Biochemist: What surface does this binder cover? The target is the DUF7684 domain-containing protein from Pseudomonadota, and the binder is a nanobody, numbered here straight along its chain rather than by an antibody scheme.
Target sequence: MSDVPVYLHLPGGSTPPDLGGPSPFRAVVMVEQIVPLEWQMAVSDWLVRSGCLSMMAWGRDCGYWDDSVDLASLRILGYGEIPDDQLVMTSWHEHESLSDVFSFSKRHAFHSEVELQRTLLVHIADRSQEPYMLRTYAEA
Starting nanobody, our first reference: EVQLVESGGGVVQPGGSLRLSCVASRITYRISGMAWYRQTPGNQRDWLATIFSMGLTVYADSVKGRFTVSRDNAKNTVYLQMNSLRPEDTALYYCRDQKGQYWGQGTLVTVSS

A model of the two together, with the target as the first chain:
Amino acid sequence: MSDVPVYLHLPGGSTPPDLGGPSPFRAVVMVEQIVPLEWQMAVSDWLVRSGCLSMMAWGRDCGYWDDSVDLASLRILGYGEIPDDQLVMTSWHEHESLSDVFSFSKRHAFHSEVELQRTLLVHIADRSQEPYMLRTYAEA
Amino acid sequence: EVQLVESGGGVVQPGGSLRLSCVASRITYRISGMAWYRQTPGNQRDWLATIFSMGLTVYADSVKGRFTVSRDNAKNTVYLQMNSLRPEDTALYYCRDQKGQYWGQGTLVTVSS
């Protein structure tokens, strides 16, 4: 099955787009900018509300991005027992290459209850690098 | 599978303090968040606090200011420091990984009036 990701350039402070309703997906969040915590939390809320069930964080403060998505999941889905098909799985990839995290997304970022057919590459950076990101993903 | 073991429960007087520990073992994945719950007989488990991998914490209003959660990632251990204990804090205290898959057996805290 061909996994053709969607690349999203999301400069710090910008408004994330409406993804057209909740549909399960995996996301690789690539952080190449220092951003305000309030905005990071808003993006994390947006990921969860949009249907993200697997998030791989890479780049600046990736462990804190892992935490902020986990917090968003807890706030949105509740502090009680969460059904297995709604669990949001997160990981952070400190000291890994971009190719390594893309390879992880392709080969290991499965959800136990839900088939994730779509991958979103969220690039938090000043400038778009879509051709590079898509090529790197394809070759990983 | 992940195994969670709580300890540190006991009997204390009102106004006293206890520190609970939760040790995670048999870990096959990185645990990003750990939570504390408590339960009295006949009731659902109440969420108290969660701590995430990088130290972000969240507390239920009922314990905010009195309870503090902390973690030692090198030991896969999470702590719950309970101060200013009240008789209504008497309960069986559980830890849980944030992904919701495993519970420990709990540790009993009794606050005698």

Structural biologist: Mostly one face of a helix, with a loop and a strand beside it. On the target, Asp67, Asp70, Leu71 and Leu74 line the helix, Gly63 and Tyr64 sit at its near end, Tyr79 is in the loop and Trp92 on the strand. So the surface is acidic with greasy patches. The nanobody's Phe52 and Met54, both in CDR2, lie against the helix, while Arg30 in CDR1 reaches Trp92. Structures and binding changes alike are computed by a model, not measured, so whether any of these designs really binds is unknown.

Biochemist: The first change is K99H, in CDR3. Lys99 forms a salt bridge with the target's Asp70. Judge the K99H variant: does predicted binding to the target drop?

Structural biologist: No, it is predicted to climb, so K99H joins the reference. His99 hydrogen-bonds to Asp70 and Thr90 and packs against Met89 and Thr90. Nearby, the binder's Ser32 gains a hydrogen bond to Asp66. My inference is that the flat, polar ring can serve the acid and the strand together, where lysine served only the acid.

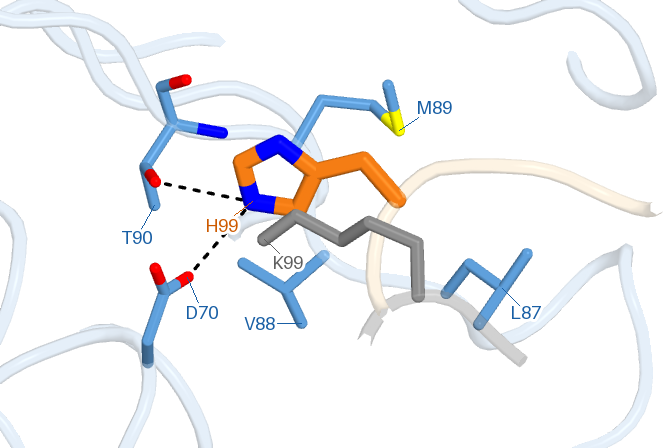
The K99H change, with the old side chain in gray, the new one in orange and target residues Asp70, Leu87, Val88, Met89 and Thr90 in blue. Throughout, dashed lines are the polar contacts of just the one model drawn; the text follows the consensus of the predictions, so the two can differ.

Biochemist: Next is Q98H/H99R, two neighbors in CDR3. Gln98 hydrogen-bonds to the backbone of Asp70 and packs on Asp70 and Leu74. His99 has the contacts you just described. Is the double variant worse at binding than the reference?

Structural biologist: Yes, far worse by prediction, and the reference stays as it was. The model doesn't settle on a position for either new side chain, so the contacts of both old residues are gone. Arginine brings back a positive charge near Asp70, but it is longer than histidine and may not fit the same space. The two changes came together, so neither can be blamed alone.

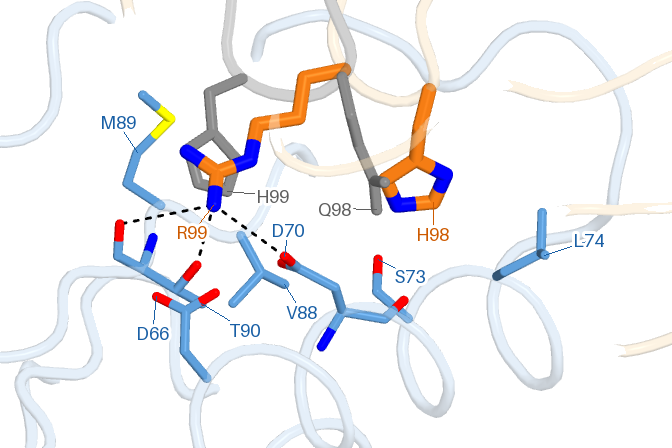
The Q98H/H99R change, with target residues Asp66, Asp70, Ser73, Leu74, Val88, Met89 and Thr90.

Biochemist: Then Q98F/Q101Y, again in CDR3. Gln98 is as before, and Gln101 hydrogen-bonds to the target's Ser112. Do these substitutions tend to improve or spoil binding?

Structural biologist: They tend to spoil it, the model predicts, and the reference is unchanged. Phe98 still packs on Asp70 and Leu74 but gives up the hydrogen bond to the helix backbone. Tyr101 keeps Ser112 and adds packing on Asp84 and Leu87. The contact list looks about as full as before, so it doesn't explain the loss, and the pair can't be separated.

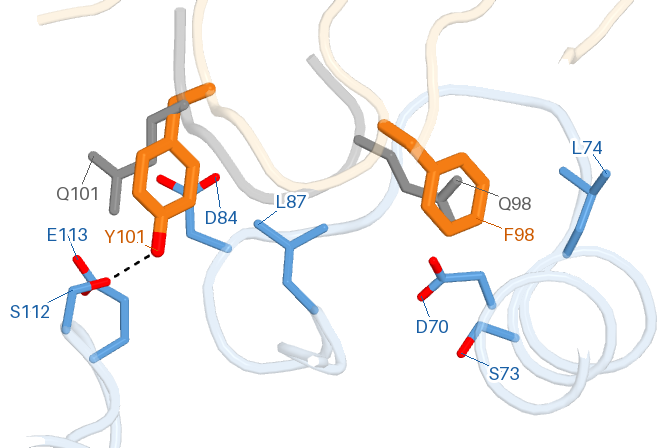
The Q98F/Q101Y change, with target residues Asp70, Ser73, Leu74, Asp84, Leu87, Ser112 and Glu113.

Biochemist: Now Q98I alone, at that same CDR3 position, where glutamine holds the Asp70 backbone and leans on Leu74. Would it help or hurt the interaction?

Structural biologist: Help, and by a large predicted margin, so Q98I is carried forward with K99H. Ile98 itself touches only Asp70. Elsewhere, Ser32 trades its bond to Asp70 for one to Thr90, and the framework residue Trp103 gains a hydrogen bond to Glu81. Perhaps a compact hydrophobic side chain sits more easily here than a polar one, but the contacts don't account for the size of the gain.

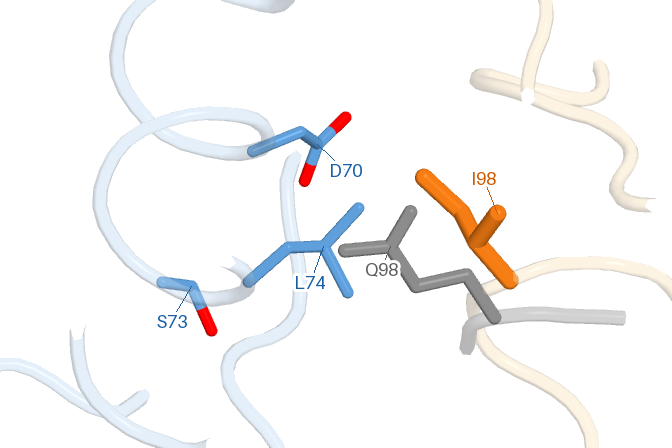
The Q98I change, with target residues Asp70, Ser73 and Leu74.

Biochemist: Back to position 99 with H99Y. His99 bonds to Asp70 and Thr90 and packs on Met89 and Thr90. Better binder, worse binder, or equivalent?

Structural biologist: Worse binder, and much worse in the prediction. The reference keeps His99. The model finds no dependable placement for Tyr99, so all of those contacts vanish. Tyrosine is bulkier than histidine, and I infer that the space between helix and strand is too tight for it.

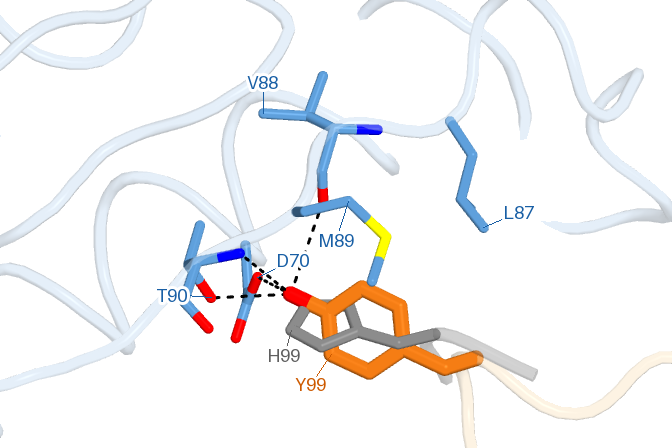
The H99Y change, with target residues Asp70, Leu87, Val88, Met89 and Thr90.

Biochemist: I98V is next, trimming the CDR3 isoleucine that rests on Asp70. Judge it: does binding drop?

Structural biologist: Yes, it is predicted to drop, and Ile98 stays. Val98 makes no lasting contact with the target. Valine is just as greasy but smaller, so the likely reason is lost reach.

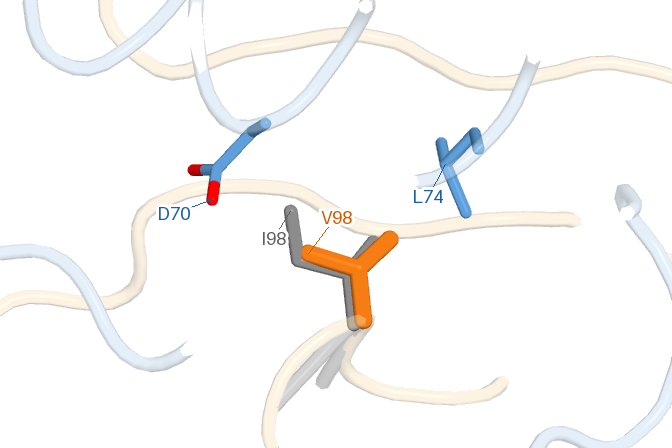
The I98V change, with target residues Asp70 and Leu74.

Biochemist: Over in CDR1, the change is S32E. Ser32 hydrogen-bonds to the target's Asp66 and Thr90. Is this variant worse than the reference?

Structural biologist: Yes, worse by prediction, so serine remains. Glu32 keeps a hydrogen bond to Thr90 and even packs on Trp92, but its negative charge lies close to Asp66 and Asp70. Repulsion between like charges is the probable cost.

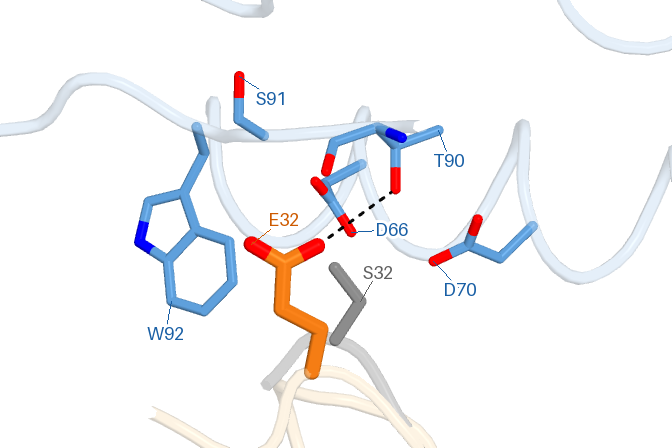
The S32E change, with target residues Asp66, Asp70, Thr90, Ser91 and Trp92.

Biochemist: F52G takes us to CDR2. Phe52 packs on Asp67, Asp70, Leu71 and Leu74, along the helix. Does the substitution tend to improve or spoil binding?

Structural biologist: It tends to spoil it, with a large predicted loss, and Phe52 stays. Gly52 only grazes Asp67. Leu56 and Val58 pick up packing on Leu71 and Tyr79, but Ser32 loses Thr90 and Trp103 loses Glu81. Glycine has no side chain to cover the helix's greasy face, which I take to be the main reason.

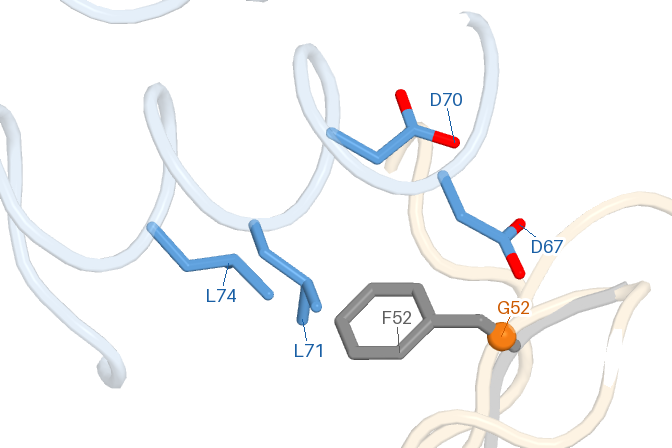
The F52G change, with target residues Asp67, Asp70, Leu71 and Leu74.

Biochemist: R30N is in CDR1. Arg30 packs on the target's Trp92 and hydrogen-bonds to its backbone. Would the change help or hurt?

Structural biologist: Neither, really; predicted binding is about the same, and the reference is kept. Asn30 loses the hydrogen bond but still packs on Trp92. That suggests the bond adds little in this model.

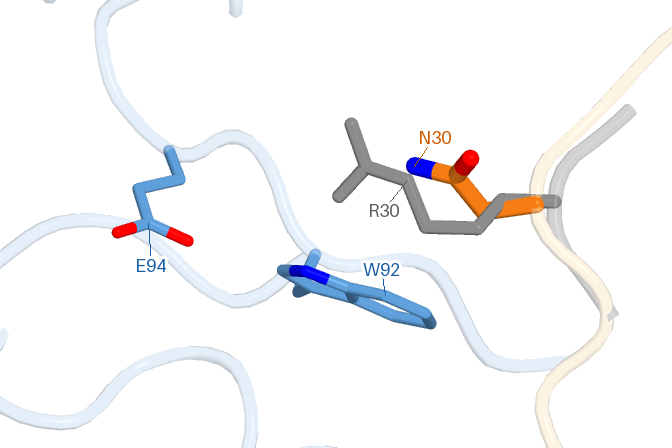
The R30N change, with target residues Trp92 and Glu94.

Biochemist: The next round pairs that change with another in CDR1: R30N/S32N. Arg30 has its Trp92 contacts, and Ser32 its bonds to Asp66 and Thr90. Better, worse, or equivalent?

Structural biologist: Equivalent, according to the prediction, and the reference again stays put. Asn30 packs on Trp92 as before. Asn32 gives up Asp66 but bonds to Thr90 through both its side chain and its backbone contacts... more exactly, it reaches Thr90's side chain and backbone. Asparagine is polar and uncharged like serine, so it avoids the clash of charges that glutamate faced.

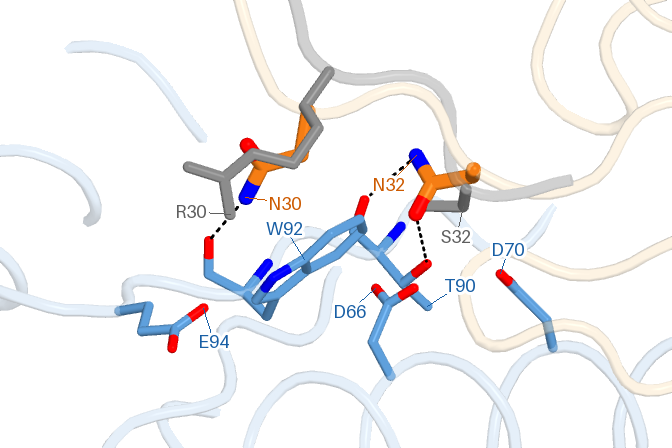
The R30N/S32N change, with target residues Asp66, Asp70, Thr90, Trp92 and Glu94.

Biochemist: I31L/G100R joins a CDR1 residue to a CDR3 one. Ile31 just brushes Trp92, and Gly100 has no lasting contact. Judge the pair: does binding drop?

Structural biologist: No, it is predicted to climb, so both changes enter the reference beside K99H and Q98I. Yet neither new side chain holds a steady contact with the target. Ile98 gains packing on Leu74, while Ser32 loses its bonds to Asp66 and Thr90 and Ser53 loses one to Asp67. The contacts don't explain the gain, and nothing shows which change matters.

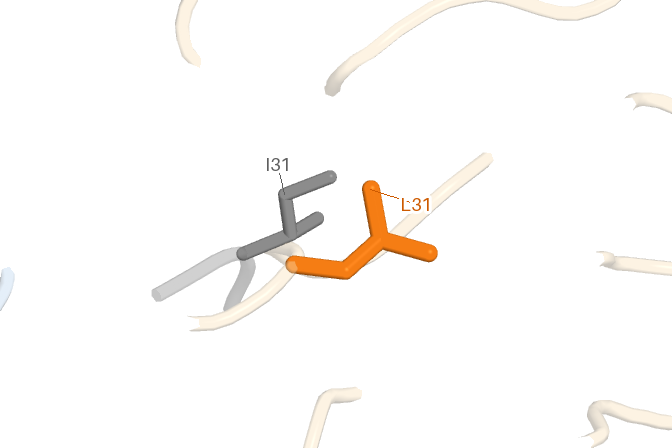
The I31L/G100R change, with no target residue close enough to be drawn.

Biochemist: M54Y/R96L comes next. Met54, in CDR2, packs on Gly63, Tyr64 and Asp67, and its backbone bonds to Asp67. Arg96, in CDR3, lightly touches Gly80. Is this variant worse than the reference?

Structural biologist: Yes, worse in the prediction, and both old residues stay. Tyr54 keeps every methionine contact and adds Trp92, but Arg30 loses its hold on Trp92 and Ile98 its packing on Leu74. Leu96 has no steady contact. The larger tyrosine may crowd Arg30 away from Trp92, though the round can't say which change does the harm.

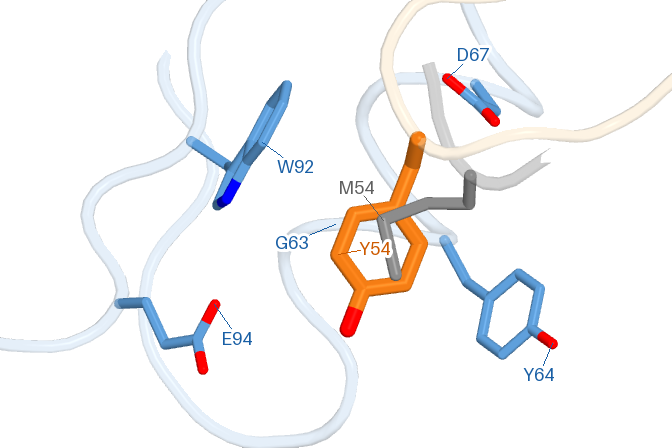
The M54Y/R96L change, with target residues Gly63, Tyr64, Asp67, Trp92 and Glu94.

Biochemist: R96E then changes that CDR3 arginine by itself, the one lightly touching Gly80. Does it tend to improve or spoil binding?

Structural biologist: It tends to spoil it, the model predicts, so Arg96 remains. Glu96 has no steady contact. Arg100 now reaches Ile82, Asp84 and Leu87, including a salt bridge with Asp84, but Tyr37 loses the Tyr79 backbone, Ile98 loses Leu74 and His99 loses its bond to Asp70. Replacing a positive charge with a negative one beside an acidic target is the likely problem.

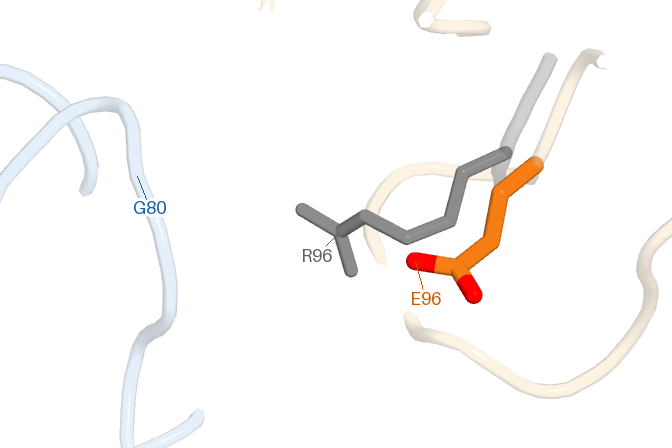
The R96E change, with target residue Gly80.

Biochemist: T50I/I98V spans CDR2 and CDR3. Thr50 barely meets Leu74 and Tyr79, while Ile98 packs on Asp70 and Leu74. Would the pair help or hurt?

Structural biologist: Hurt, by prediction, and the reference is unchanged. Ile50 packs on Tyr79, but Val98 keeps only Leu74. Ser32, Ser53 and Gln101 gain contacts with Asp70, Asp67 and Leu87, and these don't rescue it. The smaller valine also lost out alone in an earlier round, which fits, but the effect of Ile50 remains unknown.

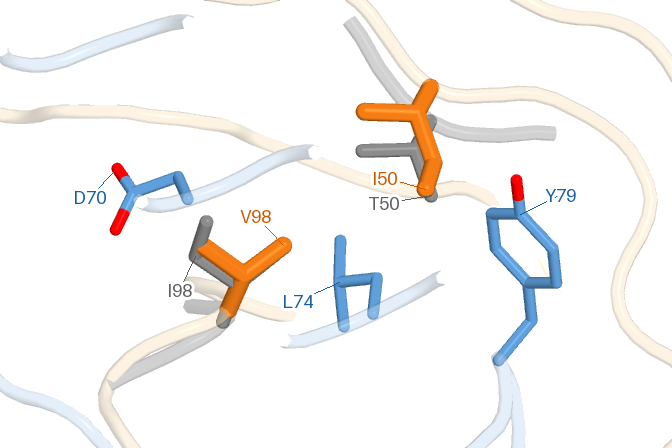
The T50I/I98V change, with target residues Asp70, Leu74 and Tyr79.

Biochemist: L56F is in CDR2, where Leu56 makes slight contact with the target's Leu71. Better, worse, or equivalent?

Structural biologist: Equivalent, in the model's estimate, so leucine stays. Phe56 packs more fully on Leu71, but that extra greasy contact brings no predicted gain, perhaps because Phe52 already covers Leu71.

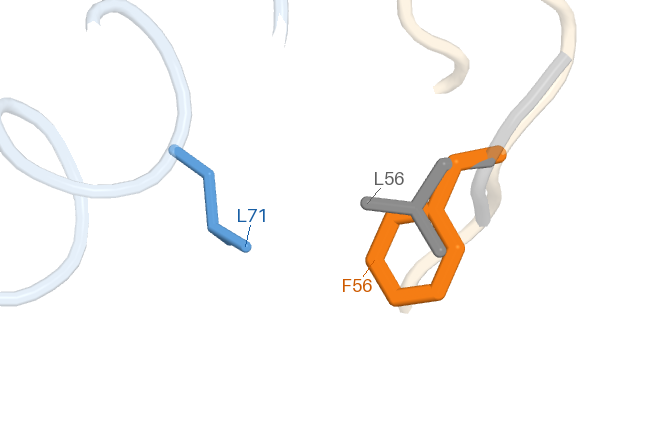
The L56F change, with target residue Leu71.

Biochemist: That was the last round. Which design stands as the best?

Structural biologist: The reference from the I31L/G100R round, carrying I31L, Q98I, K99H and G100R. Its binding is predicted to be far better than the starting design's.
Best design: EVQLVESGGGVVQPGGSLRLSCVASRITYRLSGMAWYRQTPGNQRDWLATIFSMGLTVYADSVKGRFTVSRDNAKNTVYLQMNSLRPEDTALYYCRDIHRQYWGQGTLVTVSS

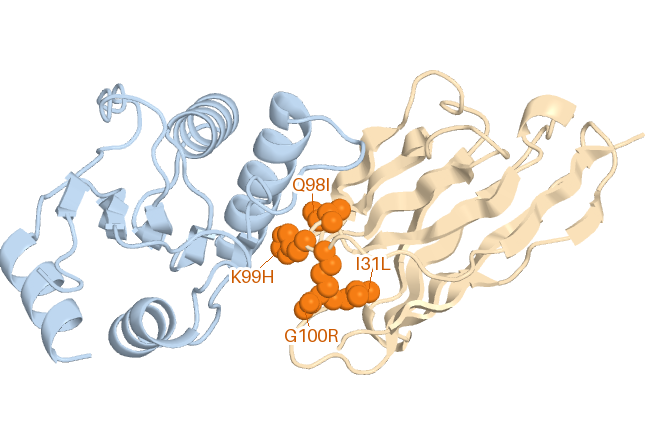
The whole final complex, with the target in pale blue, the binder in pale orange and the side chains that differ from the start as orange spheres.

Biochemist: So what does this target want from a binder?

Structural biologist: The predictions favor a large aromatic at 52 to cover Leu71 and Leu74, since glycine there costs a great deal. At 98 they favor isoleucine: valine falls short, and glutamine does much worse. At 99, histidine beats lysine and tyrosine, bonding to Asp70 and Thr90 in a tight space. Position 32 suits a small, uncharged polar residue, and glutamate should be avoided so near Asp66 and Asp70. Arginine is worth keeping at 96, where glutamate is predicted to hurt.

Biochemist: And where is there freedom, or doubt?

Structural biologist: Positions 30 and 56 look tolerant, since asparagine and phenylalanine there change little. Met54 holds the near end of the helix, but tyrosine was tried only alongside R96L, so its own effect is open. The gain from I31L/G100R is unassigned. Tyr37, Arg45, Trp47 and Trp103 in the framework contact the Tyr79 to Glu81 loop in the final model, but none was varied, so their importance is only suggested. Above all, a longer contact list doesn't guarantee better predicted binding.